# Fitting a minibinder to a tRNA ligase C-terminal domain

A surface that mixes greasy side chains with charged ones poses a chemical problem: a binder must cover the first kind without stranding the second away from water. Here that surface belongs to a His/Gly/Thr/Pro-type tRNA ligase C-terminal domain-containing protein from Actinomycetes, and the binder has 74 residues.

Target sequence: MWPLSVAPFHVAVVPAQTTDDVTAAAEDVYANLAAAGVEVVIDDRAERAGVKFRDVELTGIPYRVTIGRRALAEGMAEVTARATGETEKVPLDAVVAHVRSLVNA

Starting binder: DEARRMYEEALALAEEQGDEMMVNYVRLMLRLYLHAIGDQSGPTPEAAREKRERRRRQMERGARRTAEYLRALQ

Predicted structure:
Amino acid sequence: MWPLSVAPFHVAVVPAQTTDDVTAAAEDVYANLAAAGVEVVIDDRAERAGVKFRDVELTGIPYRVTIGRRALAEGMAEVTARATGETEKVPLDAVVAHVRSLVNA
Amino acid sequence: DEARRMYEEALALAEEQGDEMMVNYVRLMLRLYLHAIGDQSGPTPEAAREKRERRRRQMERGARRTAEYLRALQ
Repeated sequence: MWPLSVAPFHVAVVPAQTTDDVTAAAEDVYANLAAAGVEVVIDDRAERAGVKFRDVELTGIPYRVTIGRRALAEGMAEVTARATGETEKVPLDAVVAHVRSLVNA
Repeated sequence: DEARRMYEEALALAEEQGDEMMVNYVRLMLRLYLHAIGDQSGPTPEAAREKRERRRRQMERGARRTAEYLRALQ
């Protein structure tokens, strides 16, 4: 696992499905994180969600933001911390602020 | 392509150092970079171009930081 201070990317955004609603929301979150100065990467390959999650986990990137259809229907995204394995549901309009507080902690 | 070259250099360094996590990281970044620069999708041509440019900019930053880190370990 990367020490946060040297990790080239702090956050990976992963859309769990390939449907337009999920991919558009994931791109929005990615763009807003990037605009806020967060070192963020997105994995929107047309792969199964489990493949993308495993690939990201093997990289040691400390945080993942998942956009899934079910949480998106509630206006939420999921934020997972690699160090603890804990996942939080976060309103889409609060994701950037929440992630910034995590990477700056 | 500067970012591609940097990720390829980083991969060689990570393999030489035997750092399995770093190899996994760089392979994924290279794959995601190639996916990103070939992506024409978007609601308008302008949006598609902005999407590609945003990703290129972010991944070039990542490539530079990755290569610098791995060179410093040598």

All structures and outcomes here are computed, and none has been tested by experiment. Each variant is built on the incumbent, the best design so far, and compared with it. Substitutions are always in the binder.

## 1. K51->E

Binder K51, in helix 3, rests against target E27. How does the K51->E variant stack up against the starting design?

It is predicted to fall behind. E51 touches target Y30 instead, and binder R54 and R55 both lose their salt bridges to E27. The added negative charge probably repels E27 and competes for those arginines.

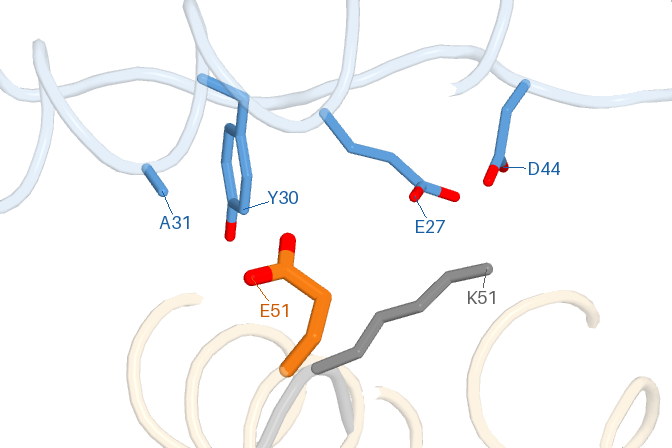
K51->E near target E27, Y30, A31 and D44, with the old side chain gray, the new one orange and target residues blue. Each close-up shows one of several predicted models, with close polar atoms joined by dashes; only those that persist from model to model count as bonds in the text.

## 2. Q58->A

Binder Q58, further along helix 3, lies against target A34. How does Q58->A compare with the incumbent in affinity?

The model has it outperforming the incumbent, so A58 is carried forward. Alanine only grazes target F9 and Y30, but binder M59 now reaches F9 and V41, while binder Y25 loses F9. A smaller side chain may let the helix settle closer.

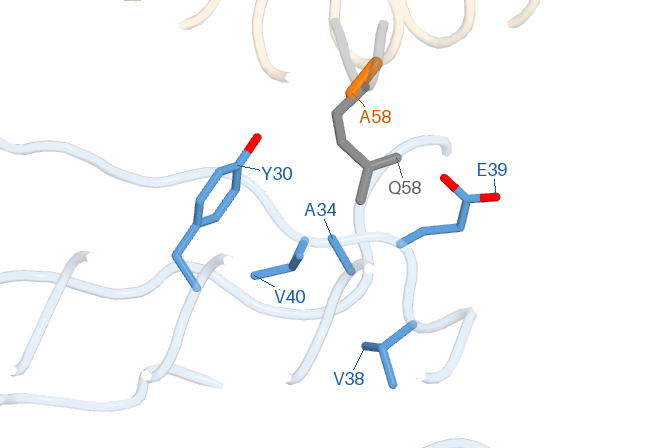
Q58->A among target Y30, A34, V38, E39 and V40.

## 3. K51->E

With A58 in place, binder K51 still touches target E27. Does K51->E undermine what the new incumbent does well?

Yes, predicted binding suffers. Again E51 meets target Y30, and both arginine bridges to E27 vanish. The repeat supports the inference that an acid is unwelcome here.

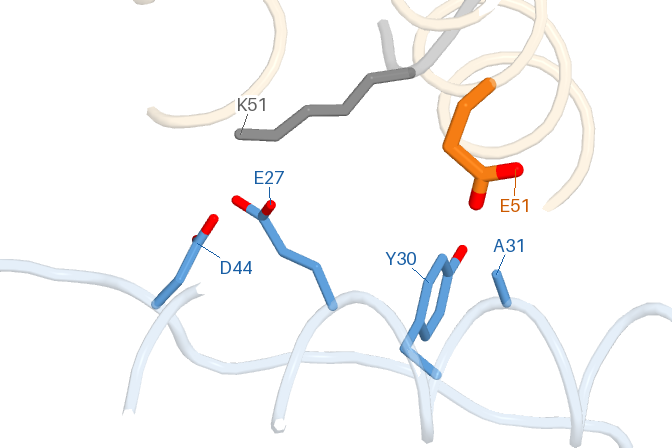
K51->E beside target E27, Y30, A31 and D44.

## 4. L32->Y

Binder L32, in helix 2, sits against target D43 and R45. With L32->Y, would the complex be more or less stable?

Much less stable, by prediction. Tyrosine touches target V41 and hydrogen-bonds to D43, but leaves R45. The ring may be too bulky for this spot, a cost the new hydrogen bond apparently cannot repay.

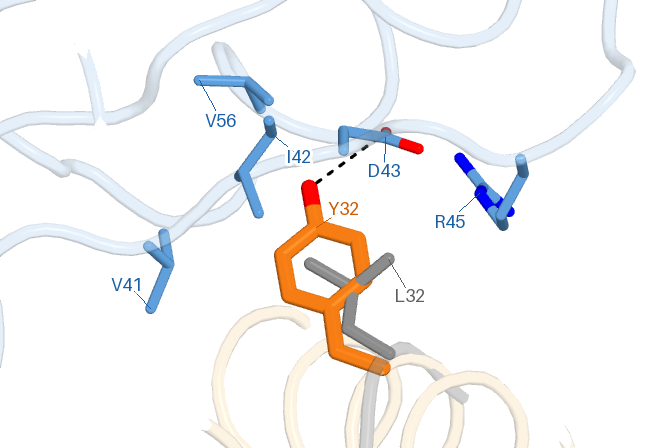
L32->Y with target V41, I42, D43, R45 and V56.

## 5. N24->R + R31->K

In helix 2, binder N24 touches target L58, and binder R31 sits near the like charge of target R45. Does N24->R + R31->K leave binding intact?

No, it is expected to impair binding. R24 still touches L58, K31 remains near R45, and binder M59 loses target F9 and V41. These contacts offer no clear cause, and neither substitution can be blamed alone.

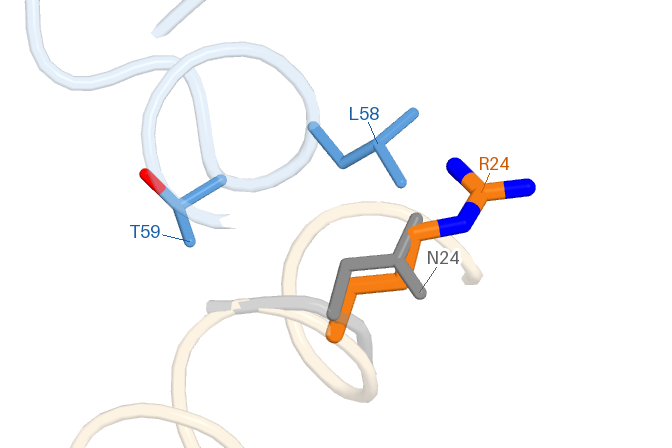
N24->R beside target L58 and T59.

## 6. L28->F

Binder L28, in helix 2, nestles against target D55, V56 and T59. How does L28->F stack up against the incumbent?

It lands far behind in predicted binding. Phenylalanine keeps those partners and adds target D43, while binder N24 loses target L58. The ring probably crowds a space that suits leucine and presses a nonpolar face against an acid.

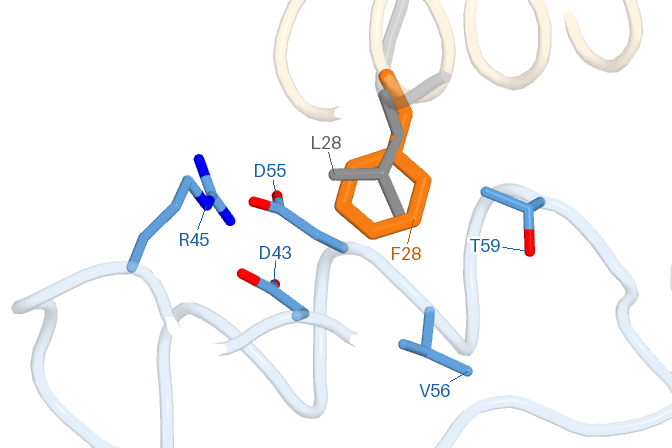
L28->F among target D43, R45, D55, V56 and T59.

## 7. R65->K

Binder R65, in helix 3, leans on target P8. How does R65->K compare with the incumbent in affinity?

The predictions match closely, and R65 stays. Lysine also leans on P8, suggesting that either long, basic side chain serves. Binder M59 loses target F9 and V41 here too, so that loss need not be costly.

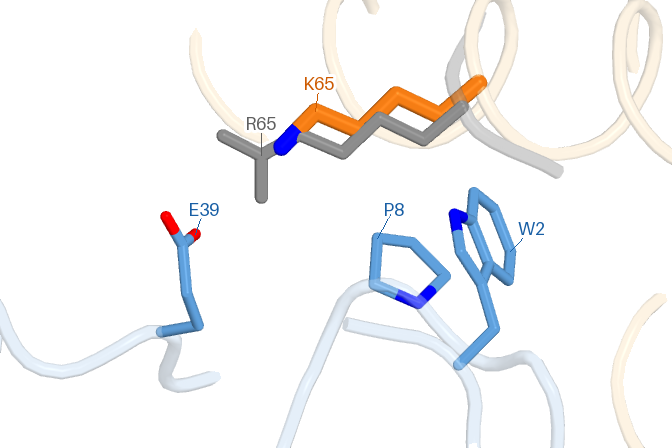
R65->K near target W2, P8 and E39.

## 8. H35->V

Binder H35, in helix 2, hydrogen-bonds to both the side chain and backbone of target D44 and rests on R45. Does H35->V undermine the incumbent's hold?

Yes, severely, according to the model. Valine makes no lasting target contact, and the binder shifts position. Short and unable to hydrogen-bond through its side chain, it likely removes an anchor that sets the binder's orientation.

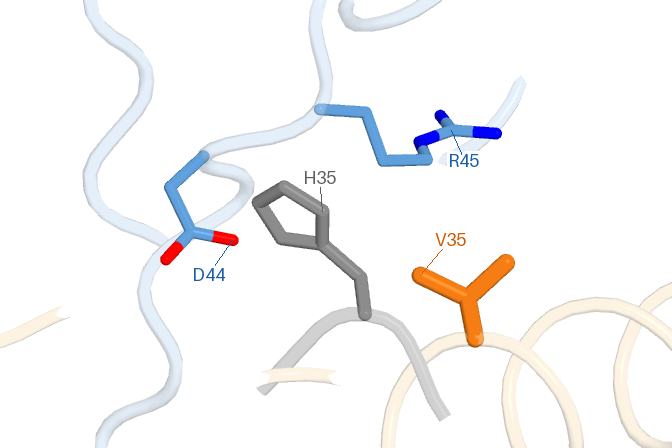
H35->V opposite target D44 and R45.

## 9. T66->G

Binder T66, in helix 3, just brushes target P8. Would T66->G make the complex more or less stable?

The computed complex is less stable. Glycine also brushes P8, so the contacts explain little. Its flexibility may weaken the helix.

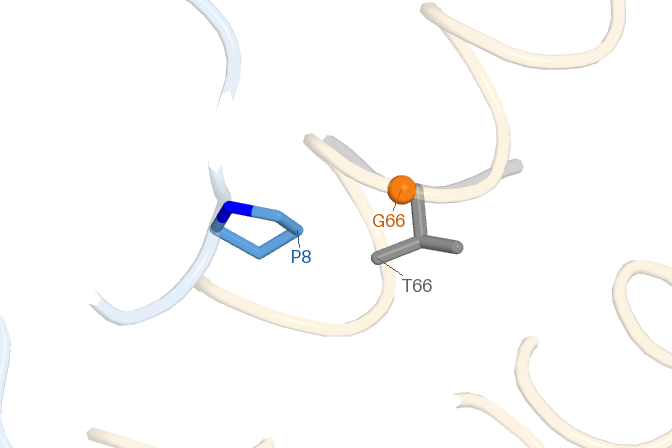
T66->G next to target P8.

## 10. R4->E + Q40->T

Neither binder R4, in helix 1, nor Q40, in a loop, keeps contact with the target. Does R4->E + Q40->T leave binding intact?

Yes, predicted binding is essentially unchanged, and the incumbent stays. Both replacements also remain clear of the target, which probably explains the tolerance.

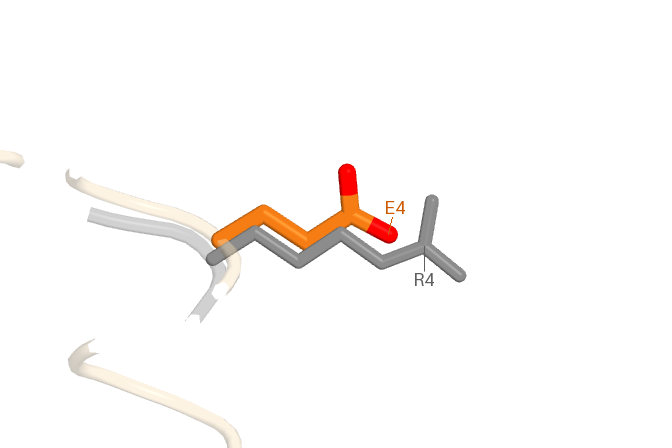
R4->E, with no target residue near enough to draw.

## 11. R31->M

Binder R31 places its positive charge near target R45. How does R31->M stack up against the incumbent?

They are roughly level in the model, so R31 stays. Methionine removes the like-charge pairing and only skims R45. That repulsion seems to cost little.

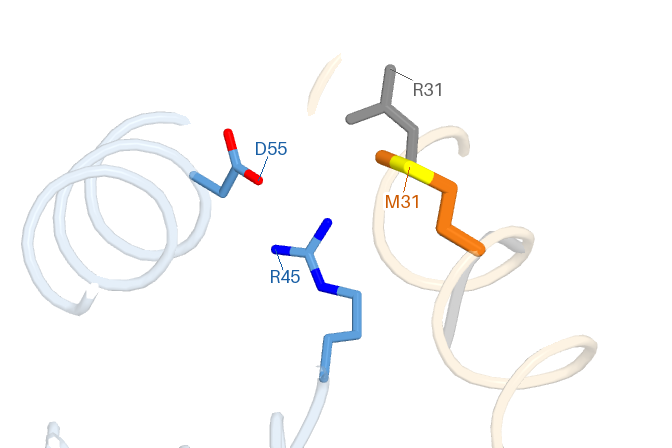
R31->M near target R45 and D55.

## 12. V26->S

Binder V26, in helix 2, has no persistent target partner. How does V26->S compare with the incumbent in affinity?

It is predicted to outperform the incumbent, and S26 joins A58. Serine has no steady partner either, but binder M21 gains target M1 and W2, and binder Y25 trades target I61 for F9. Binder H35 loses some packing against target D44. The benefit looks indirect, perhaps a change in how helix 2 sits.

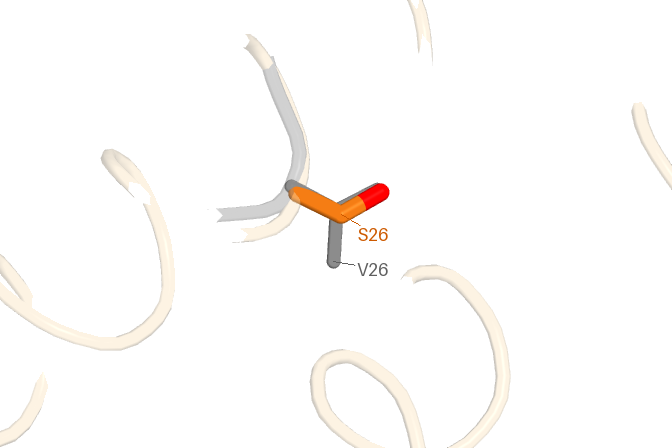
V26->S, with no target residue close enough to show.

## 13. A10->S + A58->E

Binder A10, in helix 1, lies away from the interface, while A58 lightly touches target F9, Y30 and V40. Does A10->S + A58->E undermine the incumbent?

Yes, modelled binding weakens. S10 makes no steady contact, while E58 presses on target Y30 and A34 and brings its charge near E39. Renewed bulk and repulsion are plausible causes, though the serine's share is unknown.

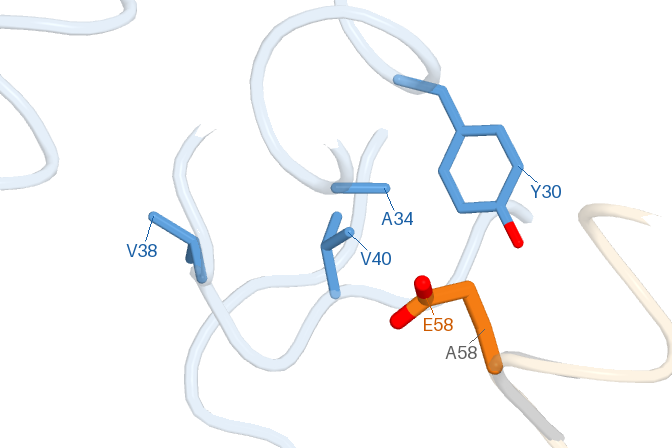
A58->E among target Y30, A34, V38 and V40.

## 14. M22->G

Binder M22, in helix 2, lies against target W2. With M22->G, would the complex be more or less stable?

It is expected to be far less stable. Glycine loses the W2 contact and makes no other. Uncovering the tryptophan and loosening the helix could both contribute.

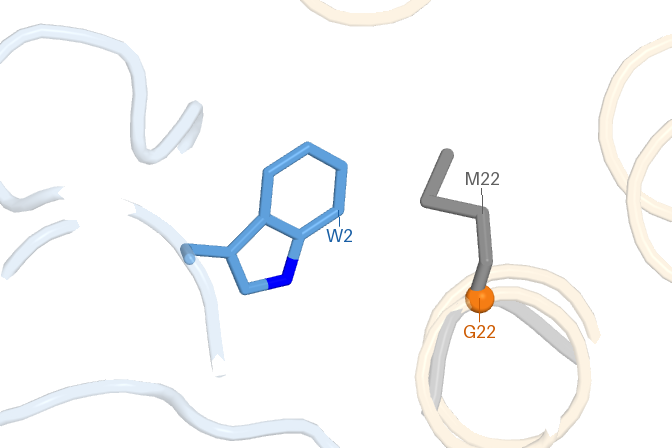
M22->G beside target W2.

## 15. Y25->R

Binder Y25, in helix 2, fits among target W2, P8, F9 and T59. Does Y25->R leave binding intact?

No, predicted binding drops sharply. Arginine keeps W2, P8 and T59 and hydrogen-bonds to the T59 backbone, but loses F9, and binder M21 leaves target M1 and W2. A flexible, charged chain is probably a poor replacement for a ring in this largely nonpolar pocket.

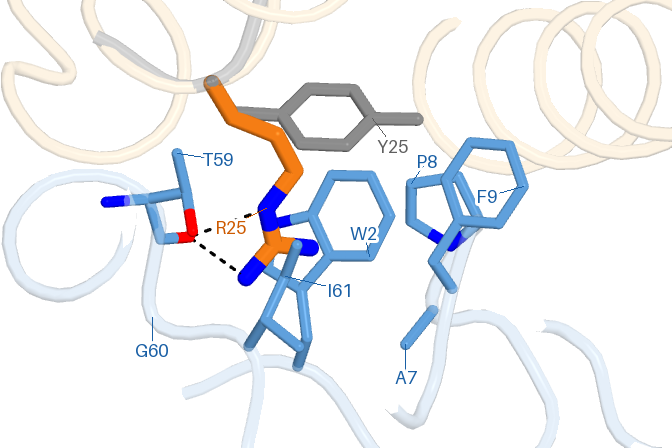
Y25->R among target W2, A7, P8, F9, T59, G60 and I61.

## 16. M22->K + G62->D

Binder M22 covers target W2, and binder G62, in helix 3, is only just in reach of target P8 and F9. How does M22->K + G62->D stack up against the incumbent?

It comes out ahead in predicted binding, and both substitutions are kept. K22 still lies on W2 and adds a hydrogen bond to the target M1 backbone, while D62 rests against F9. Binder Y25 swaps its packing on F9 for a hydrogen bond to that residue's backbone and regains target I61. Lysine's long stem plausibly supplies the cover that glycine could not, but neither substitution can be credited separately.

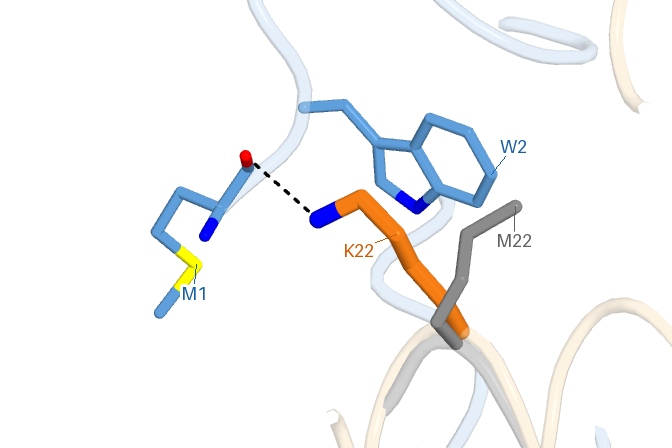
M22->K beside target M1 and W2.

## What this target wants

The best design carries M22->K + V26->S + Q58->A + G62->D. It is predicted to bind far better than the start, with a confidently modelled interface.

Final binder: DEARRMYEEALALAEEQGDEMKVNYSRLMLRLYLHAIGDQSGPTPEAAREKRERRRRAMERDARRTAEYLRALQ

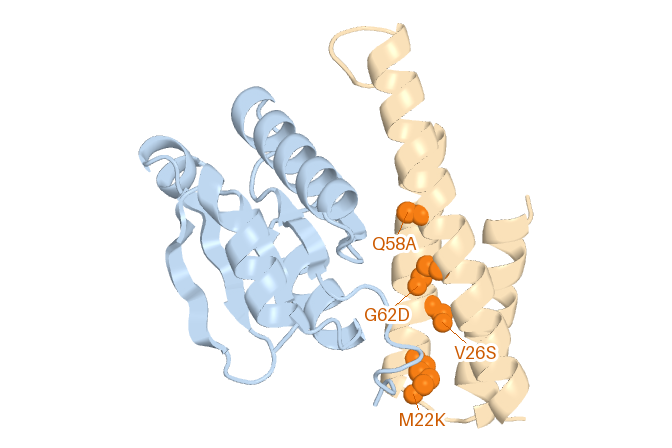
The final complex, with the target pale blue, the binder pale orange and side chains that differ from the start as orange spheres.

The predictions favor an interface carried largely by binder helix 2. It needs a long side chain at 22 to cover target W2, tyrosine at 25 in the pocket around P8, and histidine at 35 to hydrogen-bond with D44. Leucine suits both 28, against target V56 and T59, and 32, against D43 and R45. Serine is preferred to valine at 26, for reasons that remain unclear.

On helix 3, the models favor basic residues at 51, 54 and 55 facing target E27, a small residue at 58, and arginine or lysine at 65. D62 is supported only together with K22.

They disfavor aromatic rings at 28 and 32, arginine at 25, valine at 35, glycine at 22 or 66, and glutamate at 51 and probably at 58. An extra hydrogen bond does not appear to rescue a side chain that fits its site poorly.